# Minibinder designs against the antirestriction protein ArdR

The target was the antirestriction protein ArdR from Gammaproteobacteria.

Target sequence: MDHVGIAKVWRQRNQEHADSGVVLIWDGEAYGWKNVLRDPQHERPGAIAVDAEGNMFIAEGGNDYDGAKCWVVFQES

Starting binder sequence: NEEEEEENLSEEELYEEFSSLFNLFKIEARRMGIRSPRIIMILLAAFKMELRRLNVRSIRRARRMMYRALDAYVAAVAAQ

The two are predicted to dock like this:
Amino acid sequence: MDHVGIAKVWRQRNQEHADSGVVLIWDGEAYGWKNVLRDPQHERPGAIAVDAEGNMFIAEGGNDYDGAKCWVVFQES
Amino acid sequence: NEEEEEENLSEEELYEEFSSLFNLFKIEARRMGIRSPRIIMILLAAFKMELRRLNVRSIRRARRMMYRALDAYVAAVAAQ
Repeated sequence: MDHVGIAKVWRQRNQEHADSGVVLIWDGEAYGWKNVLRDPQHERPGAIAVDAEGNMFIAEGGNDYDGAKCWVVFQES
Repeated sequence: NEEEEEENLSEEELYEEFSSLFNLFKIEARRMGIRSPRIIMILLAAFKMELRRLNVRSIRRARRMMYRALDAYVAAVAAQ
């Protein structure tokens, strides 16, 4: 799955956030944005965050109802 | 405490957090088998009204309310 590409498309449609923050992706759909990588408990475990430089992070731990516990570096390899 | 966590967000940040949750609402509704876009938007509107009525400012509380609402709808349809 091309999370970096999905985030680029989202940023093209949301120019006020083109160069900052992280784009949030669930199941291949961009659904939101945060100004910085923060508050994993607001996101579902398994959500992907992509920053403006193309670095990827995944929300880990917790559960769907309480949200995740932390953000960790994500590698798609 | 959930509401103390949100006290550290600006109004602009909180707006973006809820906007993200509303988009996730639509994604989750489709995943759970709700196929009608019109029904999804009705459910989302009702969800937004309930958040406003209860003055919910915690994203974690709103997330739990989202899943309760979607689960309740799916259960109600299955019972028919």

All structures and binding outcomes here were predicted by computer, and none was measured.

## E6D+S20N+N55G

In the starting binder, Ser20 on helix 2 lay against target Tyr31 and hydrogen-bonded to the backbone of target Trp33. Binder Glu6 on helix 1 grazed target His42, and binder Asn55, in a loop, had no lasting contact. Tighter binding was computed for E6D+S20N+N55G, which became the baseline.

Asn20 kept serine's contacts and added target Leu24 and Gly32, while Asp6 hydrogen-bonded to target His42. A fuller fit at either site may have helped, but the replacements were not tested separately.

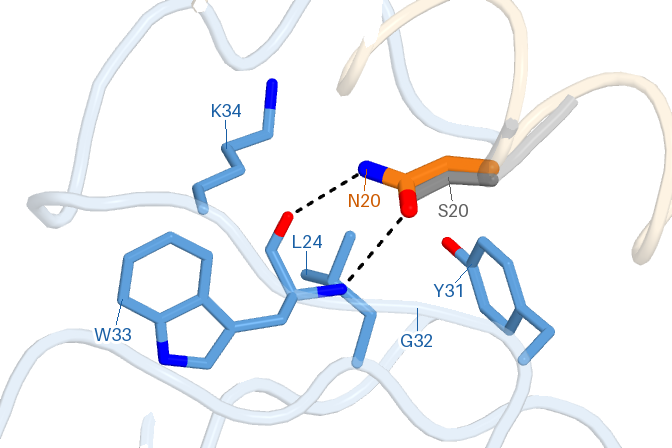
S20N beside target Tyr31, Gly32 and Trp33, with the old side chain gray, the new one orange and target residues blue. Only one of the repeated predictions is pictured each time, with dashes for its possible hydrogen bonds; the description keeps to bonds found in a majority of the models.

## E16I+E17W+R31Y

On binder helix 2, Glu16 touched target Trp33, Glu17 formed salt bridges with target Lys34 and Arg38, and Arg31 sat near target Arg44. With these replacements, engagement was predicted to be severely impaired.

Ile16 still touched target Trp33, and the binder's new Tyr31 reached target Trp26 and Asp27. Trp17 lay against the target's basic pair without balancing its charge, probably the main cost.

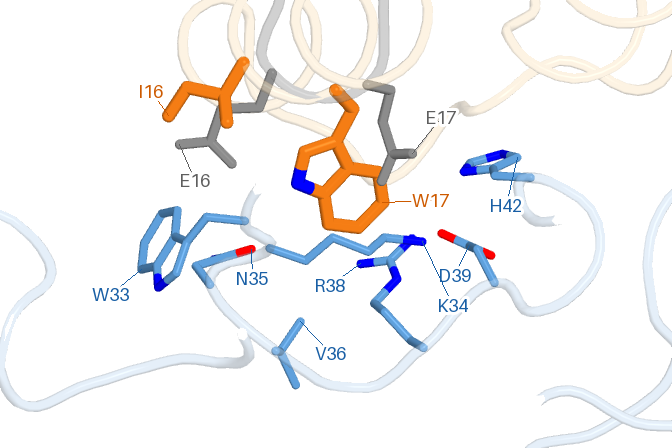
E17W and E16I with target Trp33, Lys34, Arg38 and His42.

## L9I+I27N+R63K

The binder's loop residue Leu9 touched target Arg38, and its Ile27 on helix 2 covered target Glu29 and Tyr31. Binder Arg63 on helix 4 hydrogen-bonded to the target backbone at His42 and Asp64 and lay along Glu43, Arg44 and Tyr65. Following the replacements, the modelled complex was less stable.

Ile9 made only glancing contact, Asn27 traded target Tyr31 for a backbone bond to Ala30, and Lys63 kept only the bond to target His42. Lysine probably could not span the site as arginine's broad guanidinium group had.

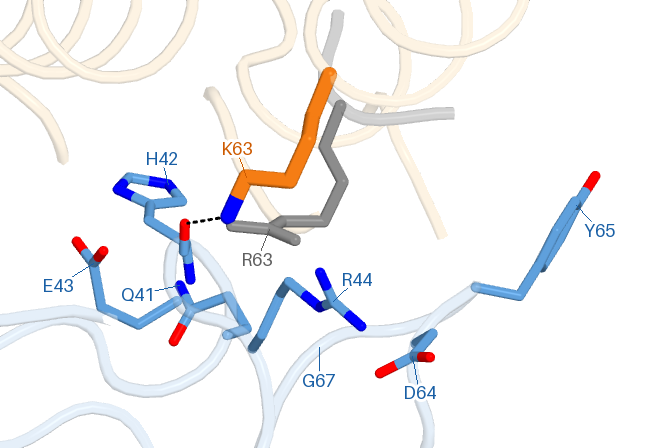
R63K among target His42, Glu43, Arg44, Asp64 and Tyr65.

## L9F+R31Q+R63K

This design again replaced binder Leu9, beside target Arg38, and Arg63, between target His42 and Asp64, along with Arg31, near target Arg44. Predicted binding dropped.

Phe9 rested on target Asp39 and His42, and Gln31 hydrogen-bonded to target Arg44. Lys63 shifted to target Gln41 and His42. R63K was common to this design and the previous one, making it a plausible but unproven cause.

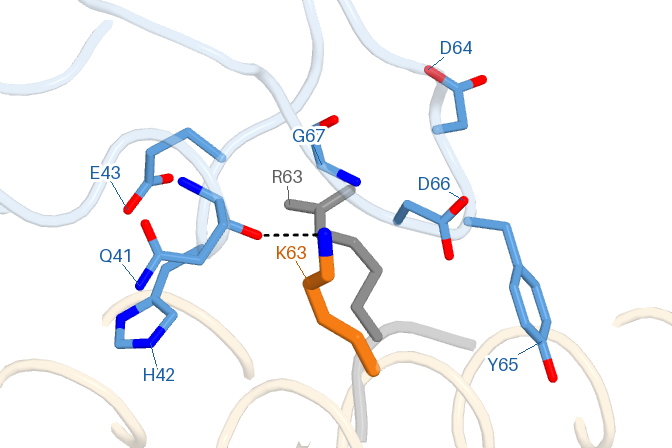
R63K with target Gln41, His42, Asp64 and Tyr65.

## N20D+L24F+R63L

Binder Asn20 and Arg63 both hydrogen-bonded to the target backbone, while binder Leu24 on helix 2 sat against target Trp26 and Tyr31. The prediction for this design was a large loss of binding.

The binder could not be placed reliably, so its contacts offered no explanation. Leucine's side chain could not have supplied arginine's hydrogen bonds, but no replacement could be singled out.

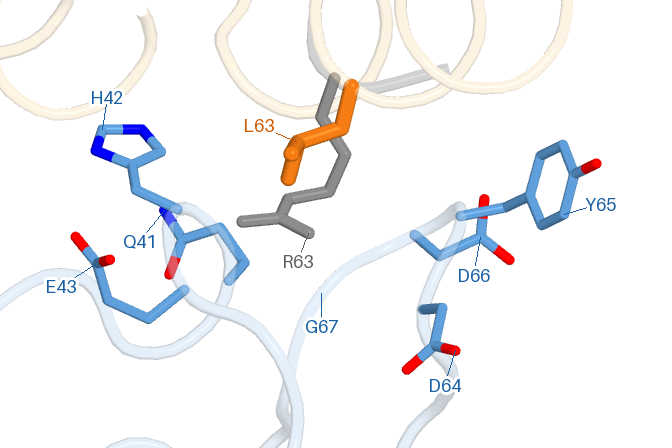
R63L overlaid on the baseline's pose, near target His42, Asp64 and Tyr65.

## N20R+I27S+E28I

Along binder helix 2, Asn20 and Ile27 both touched target Tyr31, and Glu28 formed a salt bridge with target Arg44. For this combination, computed binding was much lower.

Arg20 brought positive charge close to target Lys34 and Arg38. Ser27 hydrogen-bonded to target Glu29 but left Tyr31, and Ile28 touched target Arg44 without pairing with its charge. Repulsion and lost contacts likely added together.

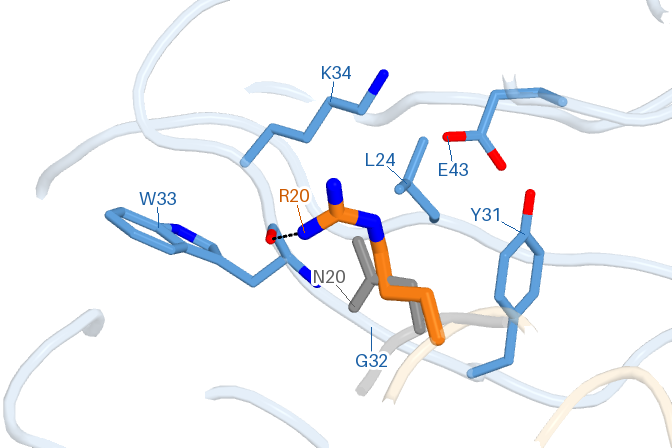
N20R beside target Tyr31, Gly32, Trp33 and Lys34.

## E13P

Binder Glu13, early in helix 2, hydrogen-bonded to target Asn35 and touched target Arg38. Far weaker binding was computed for E13P.

No dependable bound arrangement emerged. Proline, with its rigid ring and missing backbone amide hydrogen, may have disturbed the helix as well as removing glutamate's contacts.

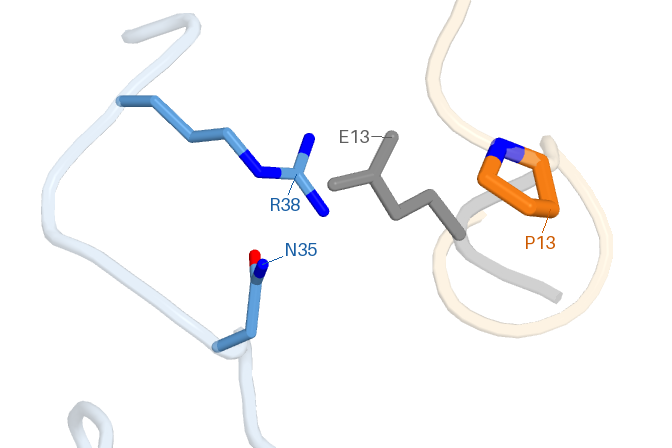
E13P near target Asn35 and Arg38.

## E5L+L24S+I59T

Binder Glu5 on helix 1 brushed target Gln41, Leu24 lay on target Trp26 and Tyr31, and Ile59 on helix 4 met target His42. With these replacements, engagement was expected to be impaired.

Leu5 had no stable partner, and Thr59 added a hydrogen bond to target His42. Ser24 scarcely reached target Tyr31, suggesting that a small polar residue left the aromatic patch poorly covered.

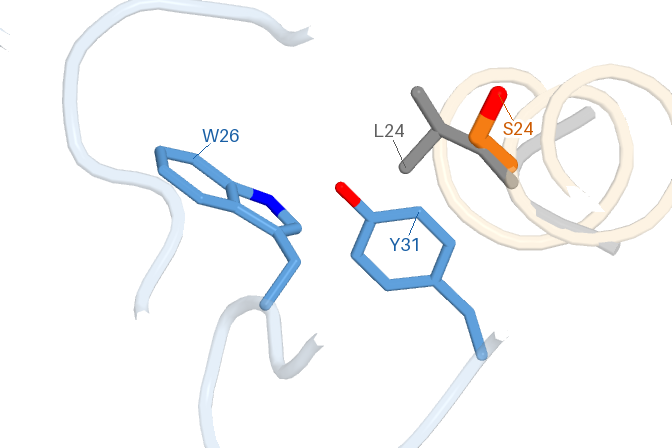
L24S facing target Trp26 and Tyr31.

## D6N+L9Y+Y67H

Binder Asp6 hydrogen-bonded to target His42, Leu9 touched target Arg38, and Tyr67 on helix 4 rested on target Asp64 and Tyr65. Following the replacements, the modelled complex was about equally stable, and the baseline was kept.

Asn6 let go of the target, Tyr9 hydrogen-bonded to target Asp39, and His67 added a bond to the backbone of target Asp64. Gains and losses may have cancelled.

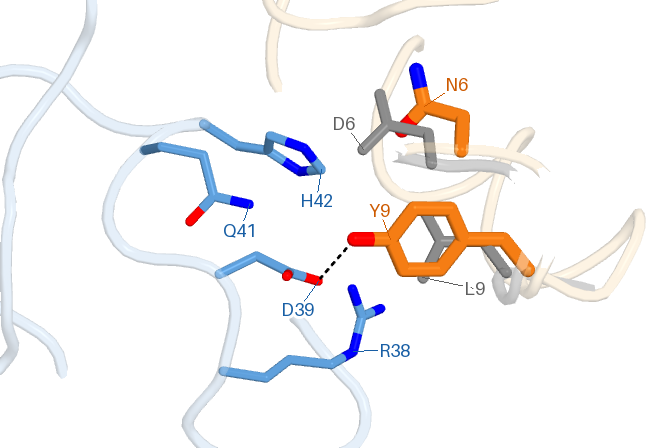
L9Y and D6N with target Arg38, Asp39 and His42.

## D6E+L9Y+M41K

Binder Asp6 and Leu9, touching target His42 and Arg38 respectively, were replaced together with binder Met41, a helix 3 residue without lasting target contact. Predicted binding rose, and this design became the baseline.

Tyr9 again hydrogen-bonded to target Asp39 and leaned on target His42. Neither Glu6 nor Lys41 held the target, but binder Glu5 took up a hydrogen bond to His42. Since the preceding design also carried Tyr9, its contacts alone did not explain the gain.

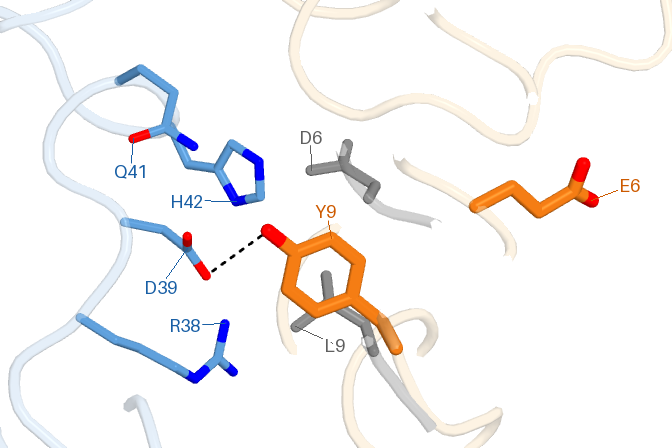
L9Y and D6E with target Arg38, Asp39 and His42.

## E13W+I27D+R60L

Binder Glu13 hydrogen-bonded to target Asn35, Ile27 covered target Glu29 and Tyr31, and Arg60 on helix 4 touched target Gln41. The computed verdict on binding was a large loss.

The complex was too uncertain for contacts to be read. Asp27 would have put a negative charge beside target Glu29, one possible cause among several.

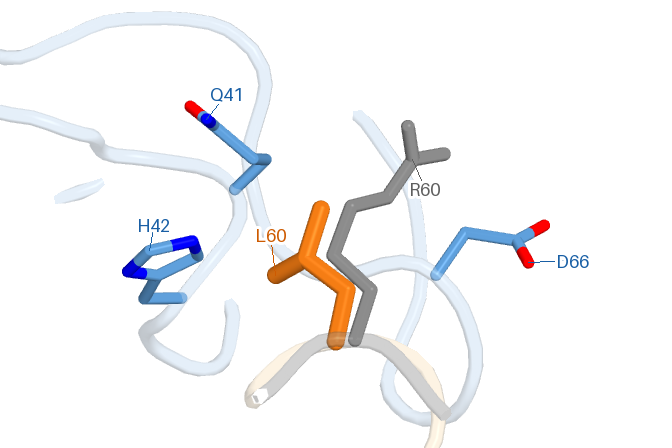
R60L overlaid on the baseline's pose, near target Gln41, His42 and Asp66.

## R30E

Binder Arg30 on helix 2 formed a salt bridge with target Glu29. For R30E, predicted binding was much lower.

Glu30 faced that acid with a like charge, and binder Glu28 and Arg31 lost their packing against target Trp26. This lone replacement pointed to attraction turned into repulsion as the cause.

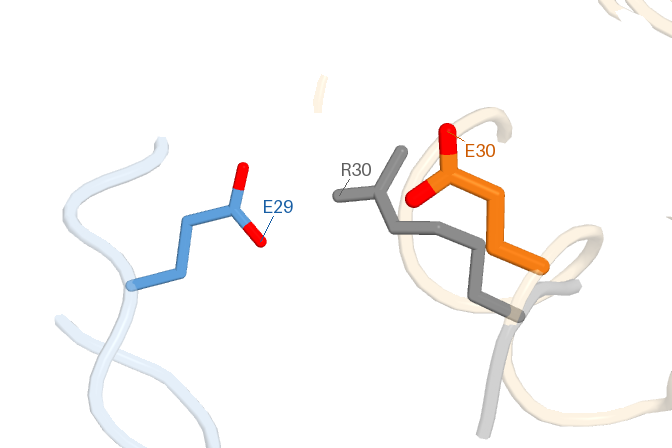
R30E opposite target Glu29.

## R31A

Binder Arg31 lay against target Trp26, although close to the positive charge of target Arg44. Weaker binding was computed for R31A.

Ala31 made no lasting contact, and binder Glu28 also lost its hold on target Trp26. The long side chain's packing apparently outweighed any repulsion.

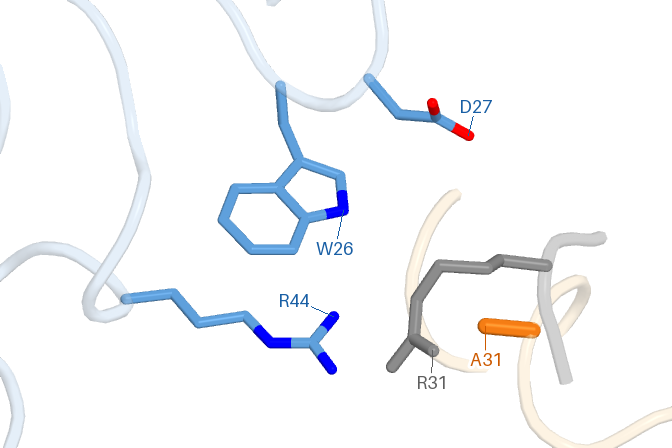
R31A near target Trp26, Asp27 and Arg44.

## E13R+E17K+E28R

Binder Glu13 bonded to target Asn35, Glu17 paired with target Lys34 and Arg38, and Glu28 engaged target Trp26 and Arg44. With all three charges reversed, engagement was predicted to be greatly impaired.

Arg13 and Lys17 found no stable partners, and Arg28 confronted target Arg44. Binder Glu5 and Tyr9 also lost hydrogen bonds. The target's basic residues probably repelled the newly positive helix face.

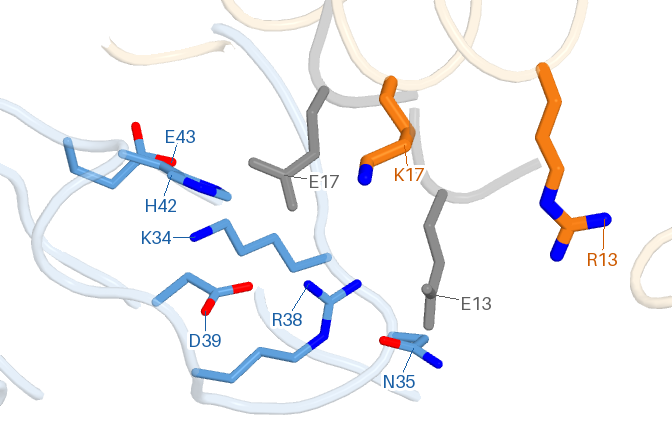
E17K and E13R with target Lys34, Asn35 and Arg38.

## L24F

Binder Leu24 sat against the rings of target Trp26 and Tyr31. Following L24F alone, the modelled complex was more stable, and it became the baseline.

Phe24 kept those partners and reached target Arg44, while binder Ile27 gained contact with target Trp26. The larger aromatic side chain likely filled the patch better, consistent with the loss in the Ser24 design. This also suggested that N20D+L24F+R63L had suffered from its other replacements.

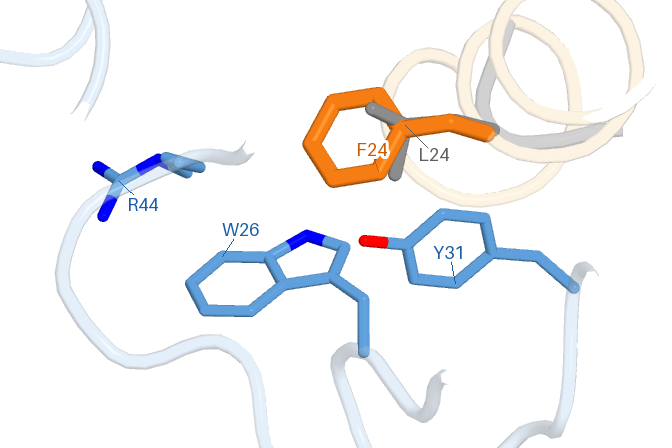
L24F among target Trp26, Tyr31 and Arg44.

## Y9L

Binder Tyr9 hydrogen-bonded to target Asp39 and rested on target His42. With leucine restored, predicted binding stayed about level, and the baseline retained Tyr9.

Leu9 only skimmed the target, while binder Glu13 regained its bond to target Asn35. Tyrosine's contacts seemed either to contribute little or to be easily offset.

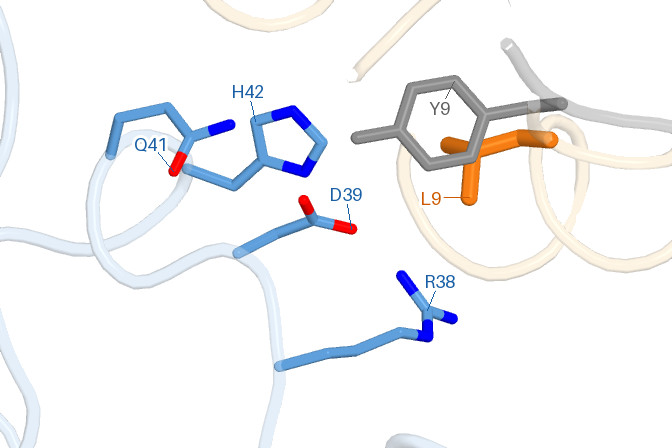
Y9L near target Arg38, Asp39 and His42.

## R30Y+R31N+R63I

Binder Arg30 paired with target Glu29, Arg31 lay on target Trp26 and Asp27, and Arg63 bridged the target backbone at His42 and Asp64. The prediction for replacing all three was a large loss of binding.

Tyr30 had no steady partner, Asn31 made only faint contact, and Ile63 merely touched target His42. The arginines' charge and reach were probably both missed.

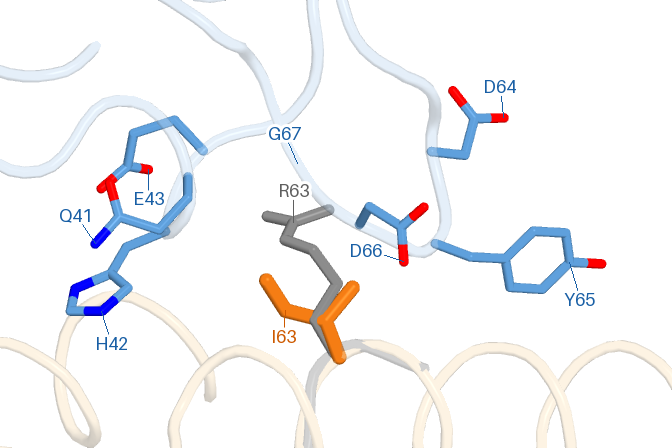
R63I with target His42, Glu43, Asp64 and Tyr65.

## E17Q

Binder Glu17 formed salt bridges with target Lys34 and Arg38 and hydrogen-bonded to target His42, while sitting near target Asp39 and Glu43. For E17Q, computed binding was much lower.

Gln17 made only a hydrogen bond to target Lys34. Because glutamine nearly matched glutamate in size, the missing negative charge was the likely cause, despite the target's nearby acids.

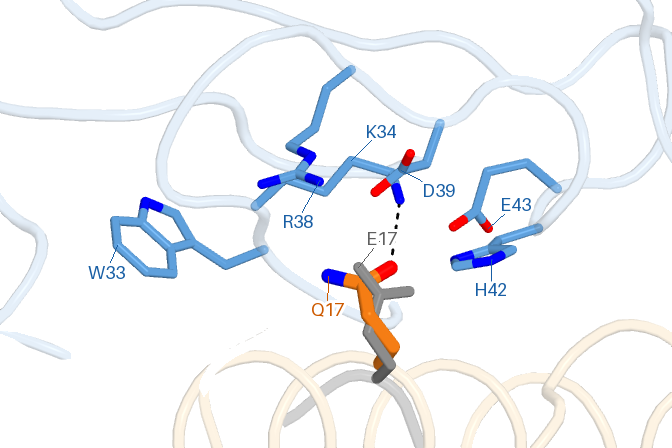
E17Q among target Lys34, Arg38, Asp39 and His42.

## The design carrying L9Y+S20N+L24F+M41K+N55G

The best design was the baseline reached with L24F, with position 6 back at its original glutamate. Its interface was modelled with confidence, and its predicted binding was far better than that of the start.

Final binder sequence: NEEEEEENYSEEELYEEFSNLFNFFKIEARRMGIRSPRIIKILLAAFKMELRRLGVRSIRRARRMMYRALDAYVAAVAAQ

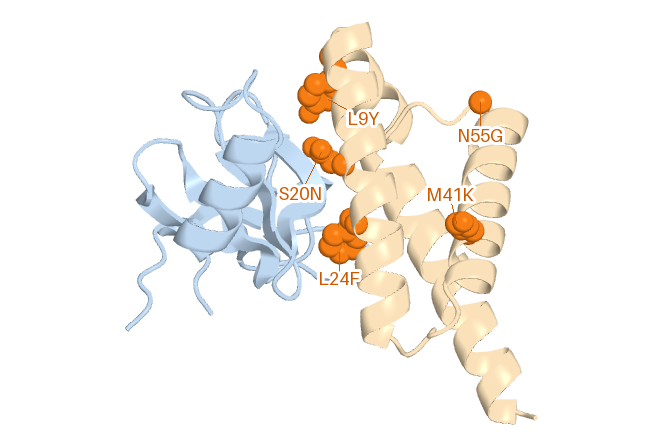
The whole final complex, with the target pale blue, the binder pale orange and side chains that differ from the start as orange spheres.

## What the predictions favored against ArdR

Binder helices 2 and 4 carried most of the interface. The clearest evidence came from single replacements on helix 2. The predictions favored an acid at binder position 17 facing target Lys34 and Arg38, arginine at 30 opposite target Glu29, phenylalanine at 24 against target Trp26 and Tyr31, and a long side chain such as arginine at 31 to reach target Trp26.

Combined replacements gave less certain support to binder Asn20 beside the target backbone, hydrophobic Ile27 over target Tyr31, and acidic Glu28 against target Arg44. On helix 4, every design that gave up Arg63 was predicted to bind less well, though none changed it alone. Binder position 9 accepted leucine or tyrosine about equally.

The predictions argued against neutralizing binder position 17, reversing the charge at 30, trimming 31 to alanine or putting proline at 13. More tentatively, they disfavored small polar residues at 24 and 27, and positive charges at 17, 20 and 28, where the binder faced the target's basic residues.